Q: Which surface of the target does the binder cover? The target is a pentapeptide repeat-containing protein from Salmonella enterica, possibly one domain of it, and the design is a 68-residue minibinder.

Target: MNSADLSKILEEHKVWITSMHESGSRADLCGANLCGANLRGANLRDADLRGANLCGADLCDADLPDLTFVILGEKYFISITNGEYVRAGCQNHTVEEWRKYSKHEIAEMDGRKALKFYPRLLSIIDFYLGAGEWPDWVKNDGEE

Starting binder: NKALIAMFRLILKNSENYSLEELEKVLKMMYKLYARQPSQELEDLIGRMERIADQKDDAEEEAREQHQ

The predicted pose of the binder on its target:
């Protein structure tokens, strides 16, 4: 997404917020490529960021929608958007999908590195979004 | 594919000659084959290869701790 298009969306969203939803338009950034975007100071409260790519974005002083988190310092870039999508590296899936993958599906994503990280990803999801189901194969294999 | 299965068995037999990085590459090959041609034999070989990779991980962790 180019910066001019993003600026228009953000300005319409600002009007939407300040008019108490009477005018402007809610930011629709669902699935948007915001990699490296300048979002410094942006008001994205109540925006639709579901599945957006925020890798490398400048979020300093930004207001994000509820249940939206960017987690740095893990073995993969991780973001959670609108409590519904979790991005881990190149993989972008719903919370529901992440909790249901087979061992072989996770292995196909990034081999043993993904397999070793996956329980930690589920723990991160539980921490921010509340406890949910873990696949049986993770629970039986998680001691080591 | 029987040729690939034989290769994986040979790698397992000679596992101490392979680095963790090399075994990770072999495992990626095995995961791709399993996605196309699942079998109990391949699943067992994957499990054995993963255990060896885990052992090499543990040895690296132990060595790092001894330097602290």
């Amino acid at each position: 997404m180019n910066s001019a298009d993003l600026s228009k969306i953000l300005e319409e969203h600002k009007v939407w917020i300040t008019s108490m939803h009477e005018s402007g338009s809610r930011a629709d950034l669902c699935g948007a490529n915001l990699c490296g975007a300048n979002l410094r100071g942006a008001n994205l409260r109540d925006a639709d960021l579901r599945g957006a790519n925020l890798c490398g974005a400048d979020l300093c002083d930004a207001d994000l929608p509820d249940l939206t988190f960017v987690i740095l310092g893990e073995k993969y870039f991780i973001s959670i958007t609108n409590g519904e999508y979790v991005r881990a590296g190149c993989q972008n899936h719903t919370v529901e999908e992440w909790r249901k993958y087979s061992k072989h599906e996770i292995a196909e994503m990034d081999g043993r590195k993904a397999l070793k990280f996956y329980p930690r990803l589920l723990s991160i999801i539980d921490f921010y979004l509340g406890a949910g189901e873990w696949p049986d194969w993770v629970k039986n294999d998680g001691e080591e | 594919n029987k040729a690939l299965i034989a290769m994986f068995r040979l790698i397992l037999k000679n596992s101490e000659n392979y680095s963790l990085e090399e075994l990770e590459k072999v495992l990626k090959m095995m995961y791709k084959l399993y996605a196309r041609q699942p079998s109990q034999e391949l699943e067992d070989l994957i499990g054995r290869m993963e255990r060896i990779a885990d052992q090499k991980d543990d040895a690296e962790e132990e060595a790092r701790e001894q330097h602290q």

A: It covers a largely charged stretch of helix and loop from K103 to K116. Here, residues numbered above 100 are the target's, and the rest are the binder's. On binder helix 2, E24 pairs with R112 and K28 with D110, while Y31 lies against A107, G111 and L115. On helix 3, E50 pairs with K103, D54 with R112, and D57 with R112 and K116. All structures and binding effects are computed, and only experiments could confirm them.

Q: Is binding worse or better with Y34Q and E50D?

A: Far worse, by prediction. Y34 normally rests on H104 and E50 forms a salt bridge with K103, but the variant has no reliable placement. The shorter aspartate may struggle to reach K103, though either substitution could be responsible.

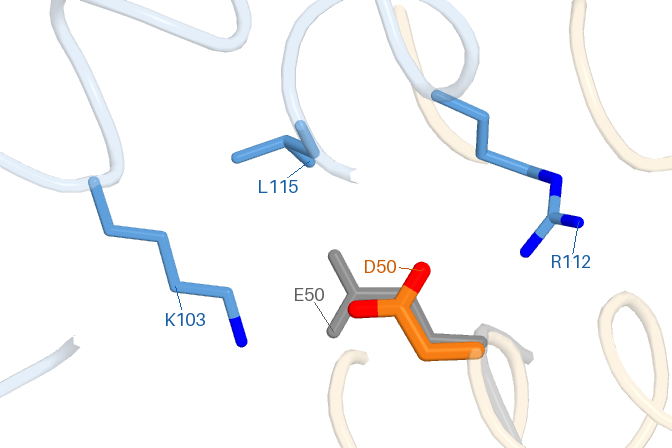
E50D is shown with target K103, R112 and L115, with the old side chain gray, the new one orange and target residues blue. Each close-up shows one of several predicted models, with close polar atoms joined by dashes; the discussion ignores those that don't recur across predictions.

Q: Is Y31R with A53F an improvement or a regression?

A: A large predicted regression, with no trustworthy pose. Arginine may suit the uncharged patch beneath Y31 poorly, and phenylalanine may crowd R112 where the small A53 fits.

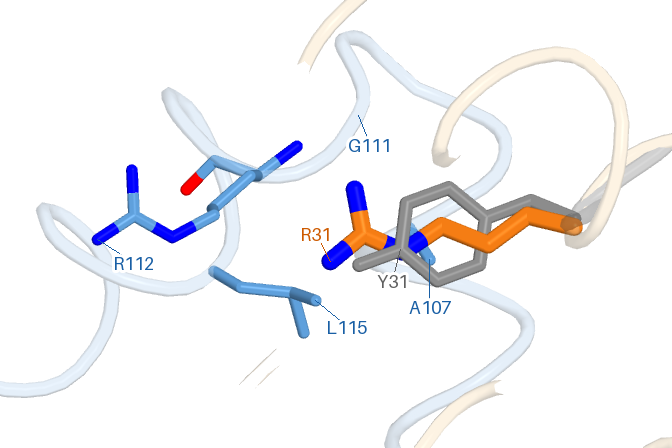
Y31R is overlaid on the earlier pose, beside target A107, G111, R112 and L115.

Q: How does Y34Q with E50Y change affinity?

A: The prediction is that it rises, making this the current lead. Q34 gives up H104, and Y50 trades the K103 salt bridge for packing against R112. K28 shifts its packing from G111 to D110, and K116 pairs with D54 instead of D57. The first round also includes Y34Q, so tyrosine outperforms aspartate at position 50, perhaps because its ring lies well against arginine.

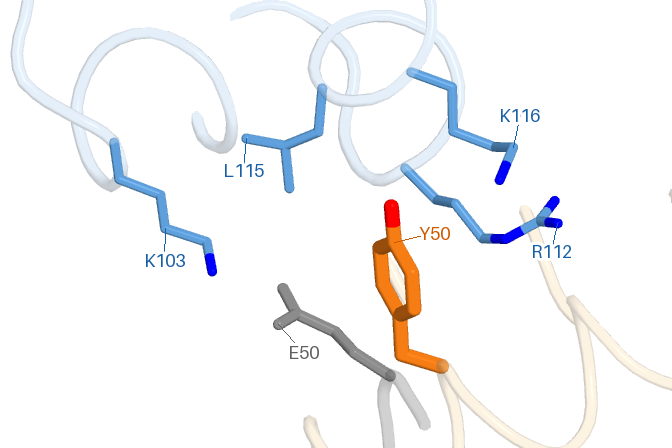
E50Y appears with target K103, R112, L115 and K116.

Q: Do E24Y and Y50W hurt binding?

A: Yes, badly in the model, which cannot settle on a pose. Both old residues touch R112. Tyrosine cannot keep the E24 salt bridge, and tryptophan may be too bulky at position 50.

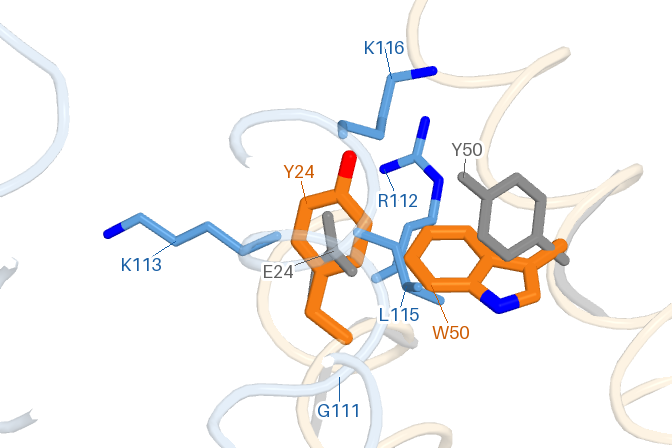
Y50W and E24Y are overlaid on the earlier pose, near target R112, K113 and L115.

Q: Is binding worse or better with A6R and I11V?

A: Predicted to be far worse, with the placement uncertain. Neither A6 nor I11, both on helix 1, steadily touches the target, so the contacts do not explain this.

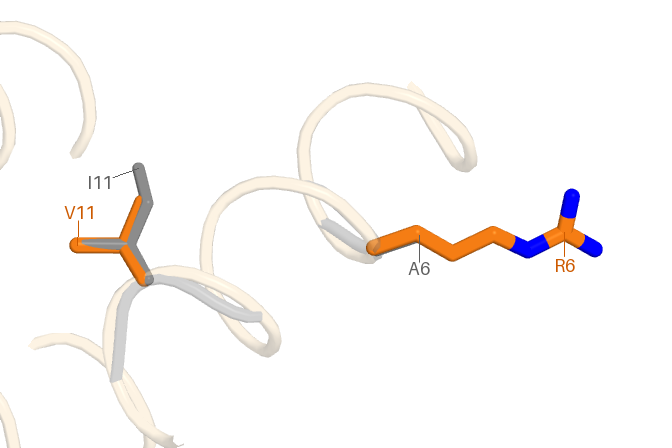
A6R and I11V are overlaid on the earlier pose, with no target residue close enough to draw.

Q: Is E24D with K28L an improvement or a regression over the current lead?

A: A predicted improvement, and both carry forward. D24 keeps the packing and salt bridge with R112. L28 loses the salt bridge to the loop residue D110 but still rests against it. That charge pair appears dispensable, though neither substitution can be credited alone. D57 also gains packing against R112.

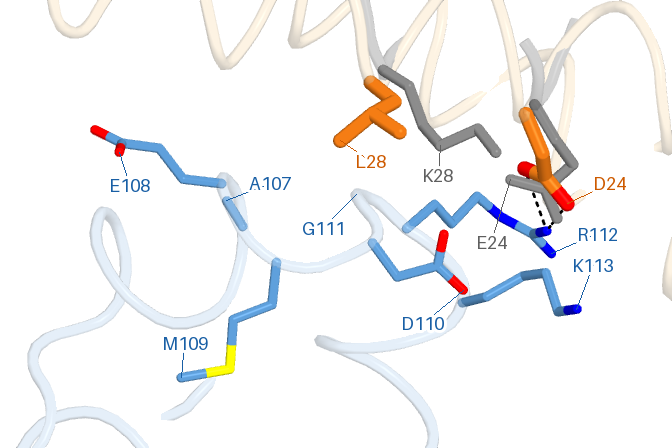
K28L and E24D are shown along target residues A107 to K113.

Q: How do D54R and D57E change affinity?

A: They are expected to lower it sharply, and no dependable pose emerges. In the current lead, D54 pairs with R112 and K116, and D57 with R112. Arginine at 54 would face two positive side chains, so repulsion is a likely cause.

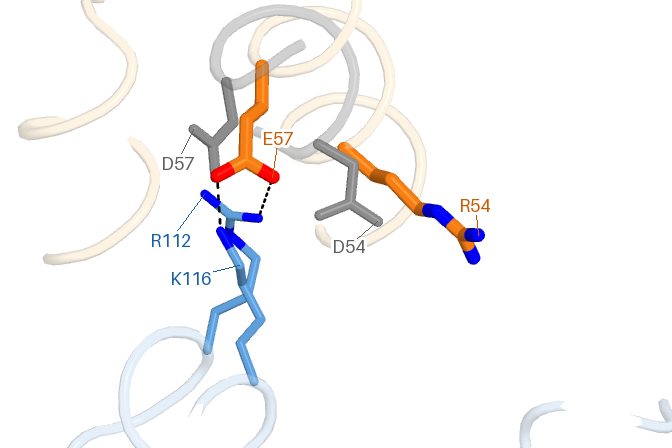
D57E and D54R appear with target R112 and K116.

Q: Do L20H and L27Y hurt binding?

A: Yes, predicted binding falls steeply and the pose becomes unclear. On helix 2, L20 only grazes R112, while L27 sits against it. Polar rings in place of these leucines may disturb that fit or the binder's own packing.

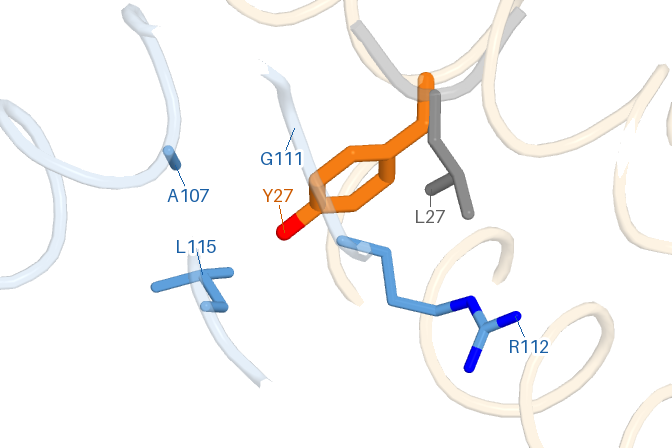
L27Y is shown with target A107, G111, R112 and L115.

Q: Is binding worse or better with L28Y and Y50E?

A: Far worse in the prediction. Y28 keeps the D110 contact, adds G111 and hydrogen bonds to the E108 backbone, while E50 regains K103 and D57 regains K116. However, positions 27, 50 and 57 all stop packing against R112, which suggests that enclosing this arginine matters more than the added polar contacts.

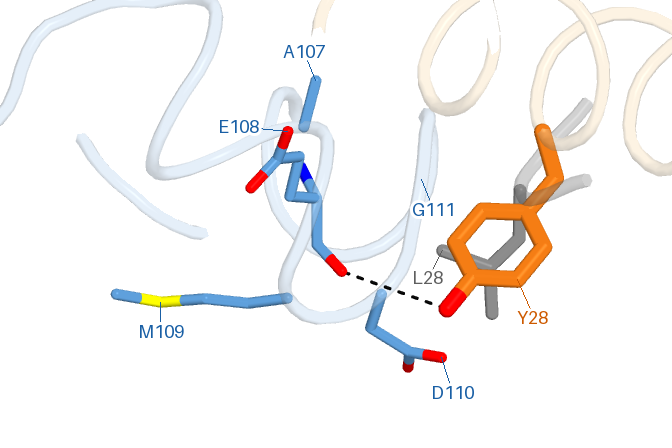
L28Y is shown along target residues A107 to G111.

Q: Is D54E with D57M an improvement or a regression?

A: A large computed regression, without a credible pose. Methionine cannot replace the salt bridge from D57 to R112, and the longer glutamate at 54 may align poorly with R112 and K116.

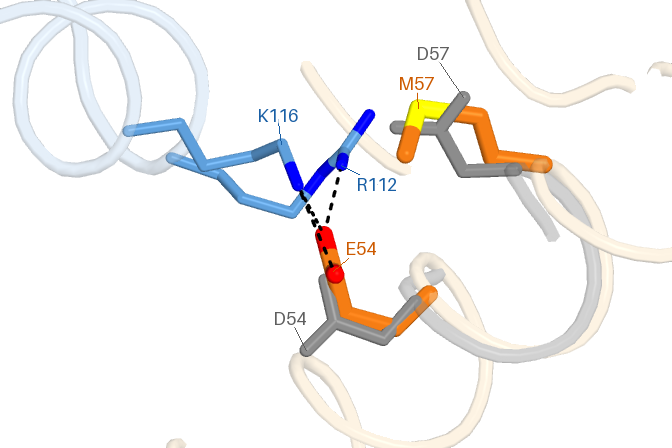
D54E and D57M appear beside target R112 and K116.

Q: How do L20Y and A35R change affinity?

A: They lower the predicted affinity. Y20 brushes R112 just as leucine does, and R35, on helix 2, keeps alanine's contact with E108 while adding a salt bridge to it. The contacts leave the decline unexplained.

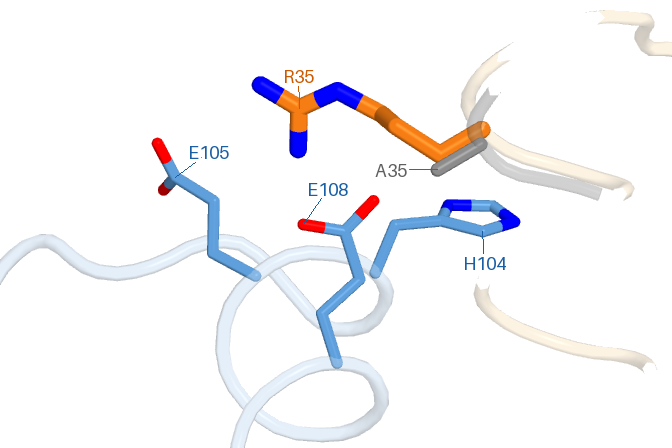
A35R is shown with target H104, E105 and E108.

Q: Do E43D and A53R hurt binding?

A: Yes, severely by prediction, leaving no reliable placement. On helix 3, E43 hardly reaches H104, but A53 lies against R112. A long, positive side chain there could both crowd and repel the target's arginine.

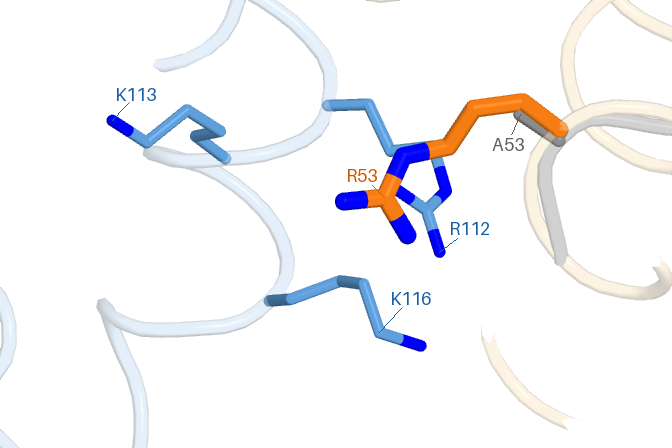
A53R is overlaid on the earlier pose, near target R112, K113 and K116.

Q: Is binding worse or better with D24E and D54A?

A: Modelled binding is far worse. E24 retains the contacts with R112, but A54 only skims that residue and loses the salt bridges to it and to K116. That loss seems the likelier cause, even though D57 picks up K116.

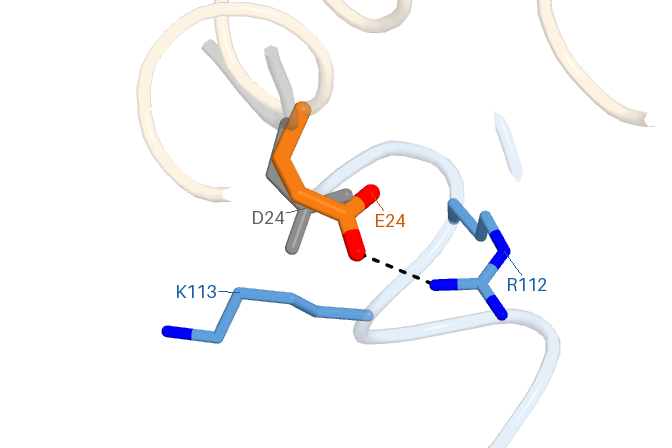
D24E appears with target R112 and K113.

Q: Is L20V with D57E an improvement or a regression?

A: A predicted improvement, and it becomes the current lead. V20, like leucine, only grazes R112. E57 pairs with both R112 and K116, where D57 contacts R112 alone, and the A53 backbone gains a hydrogen bond to R112. Glutamate's extra reach may be what helps, though L20V could contribute.

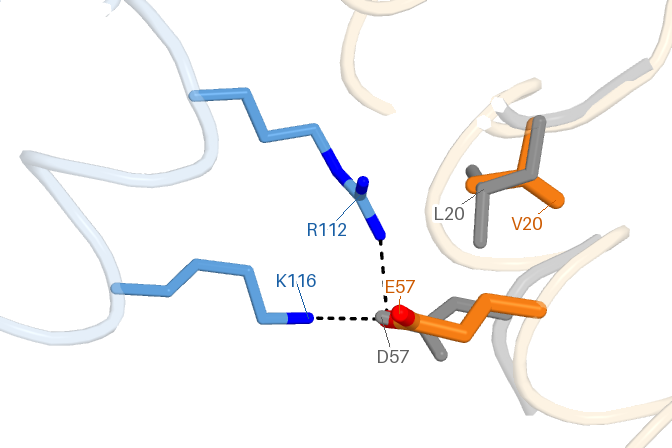
D57E and L20V are shown with target R112 and K116.

Q: How do Y31E and K32E change affinity?

A: They are predicted to lower it greatly, and the pose is unresolved. Y31E removes the ring covering A107, G111 and L115, probably leaving a charge on a nonpolar patch. K32 has only a glancing contact with E108, but an acid there may be repelled.

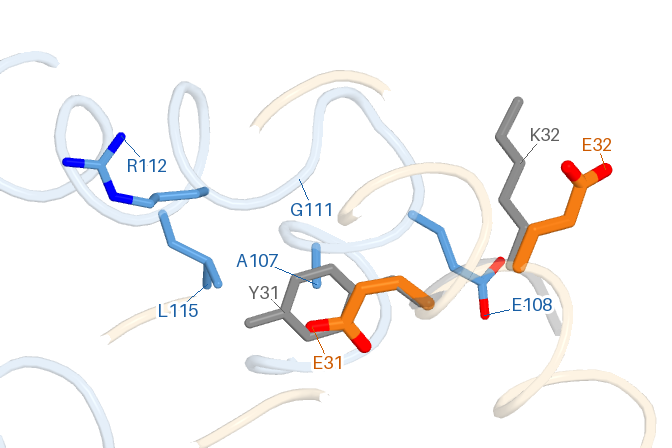
Y31E and K32E are overlaid on the earlier pose, near target A107, E108, G111 and L115.

Q: Do K32H and E57D hurt binding?

A: Yes, the computed loss is large. H32 sits more firmly against E108 than lysine does, but D57 loses K116, and the hydrogen bond from the A53 backbone to R112 disappears. This again suggests that length matters at 57, although histidine may share the blame.

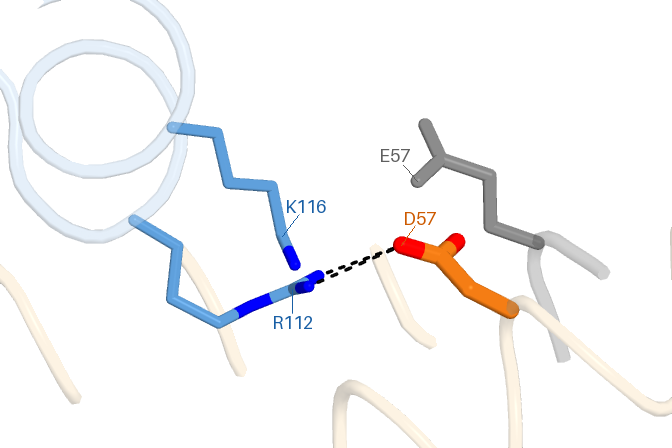
E57D appears beside target R112 and K116.

Q: Is binding worse or better with I11V and E43S?

A: Neither; it is predicted to be about the same, so the current lead stays. Neither position holds a steady target contact before or after. I11V being tolerated here points toward A6R in the earlier helix 1 loss, though the surrounding sequence differs.

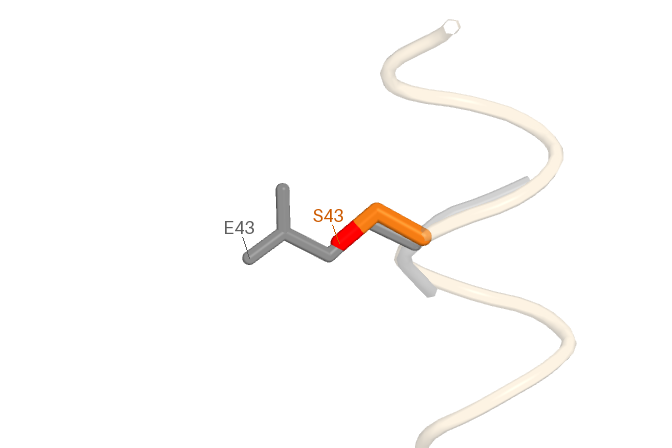
E43S is shown with no target residue close enough to draw.

Q: Which design is best overall?

A: The one carrying L20V, E24D, K28L, Y34Q, E50Y and D57E. It is predicted to bind far better than the start, with a confidently modelled interface.

Final binder: NKALIAMFRLILKNSENYSVEELDKVLLMMYKLQARQPSQELEDLIGRMYRIADQKEDAEEEAREQHQ

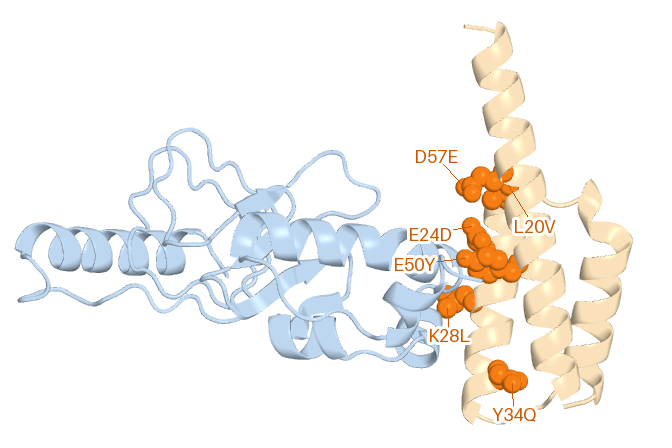
The final complex shows the target in pale blue and the binder in pale orange, with side chains that differ from the start as orange spheres.

Q: What does this target want from a binder?

A: The predictions favor surrounding target R112 from binder helices 2 and 3. Acids supply the salt bridges, with D24 pairing with R112, and D54 and the longer E57 reaching both R112 and K116. L27, the Y50 ring and a small A53 pack around the same arginine. Alongside, Y31 covers A107, G111 and L115, while L28 rests on D110 and A35 on E108.

The predictions disfavor variants that remove an acid at 24, 54 or 57, put positive charge at 53 or 54, enlarge 27, 50 or 53 further, or charge position 31. Extra salt bridges to K103 or E108 are no guarantee of a gain. Because the substitutions come in pairs, most of these single-position preferences remain inferences.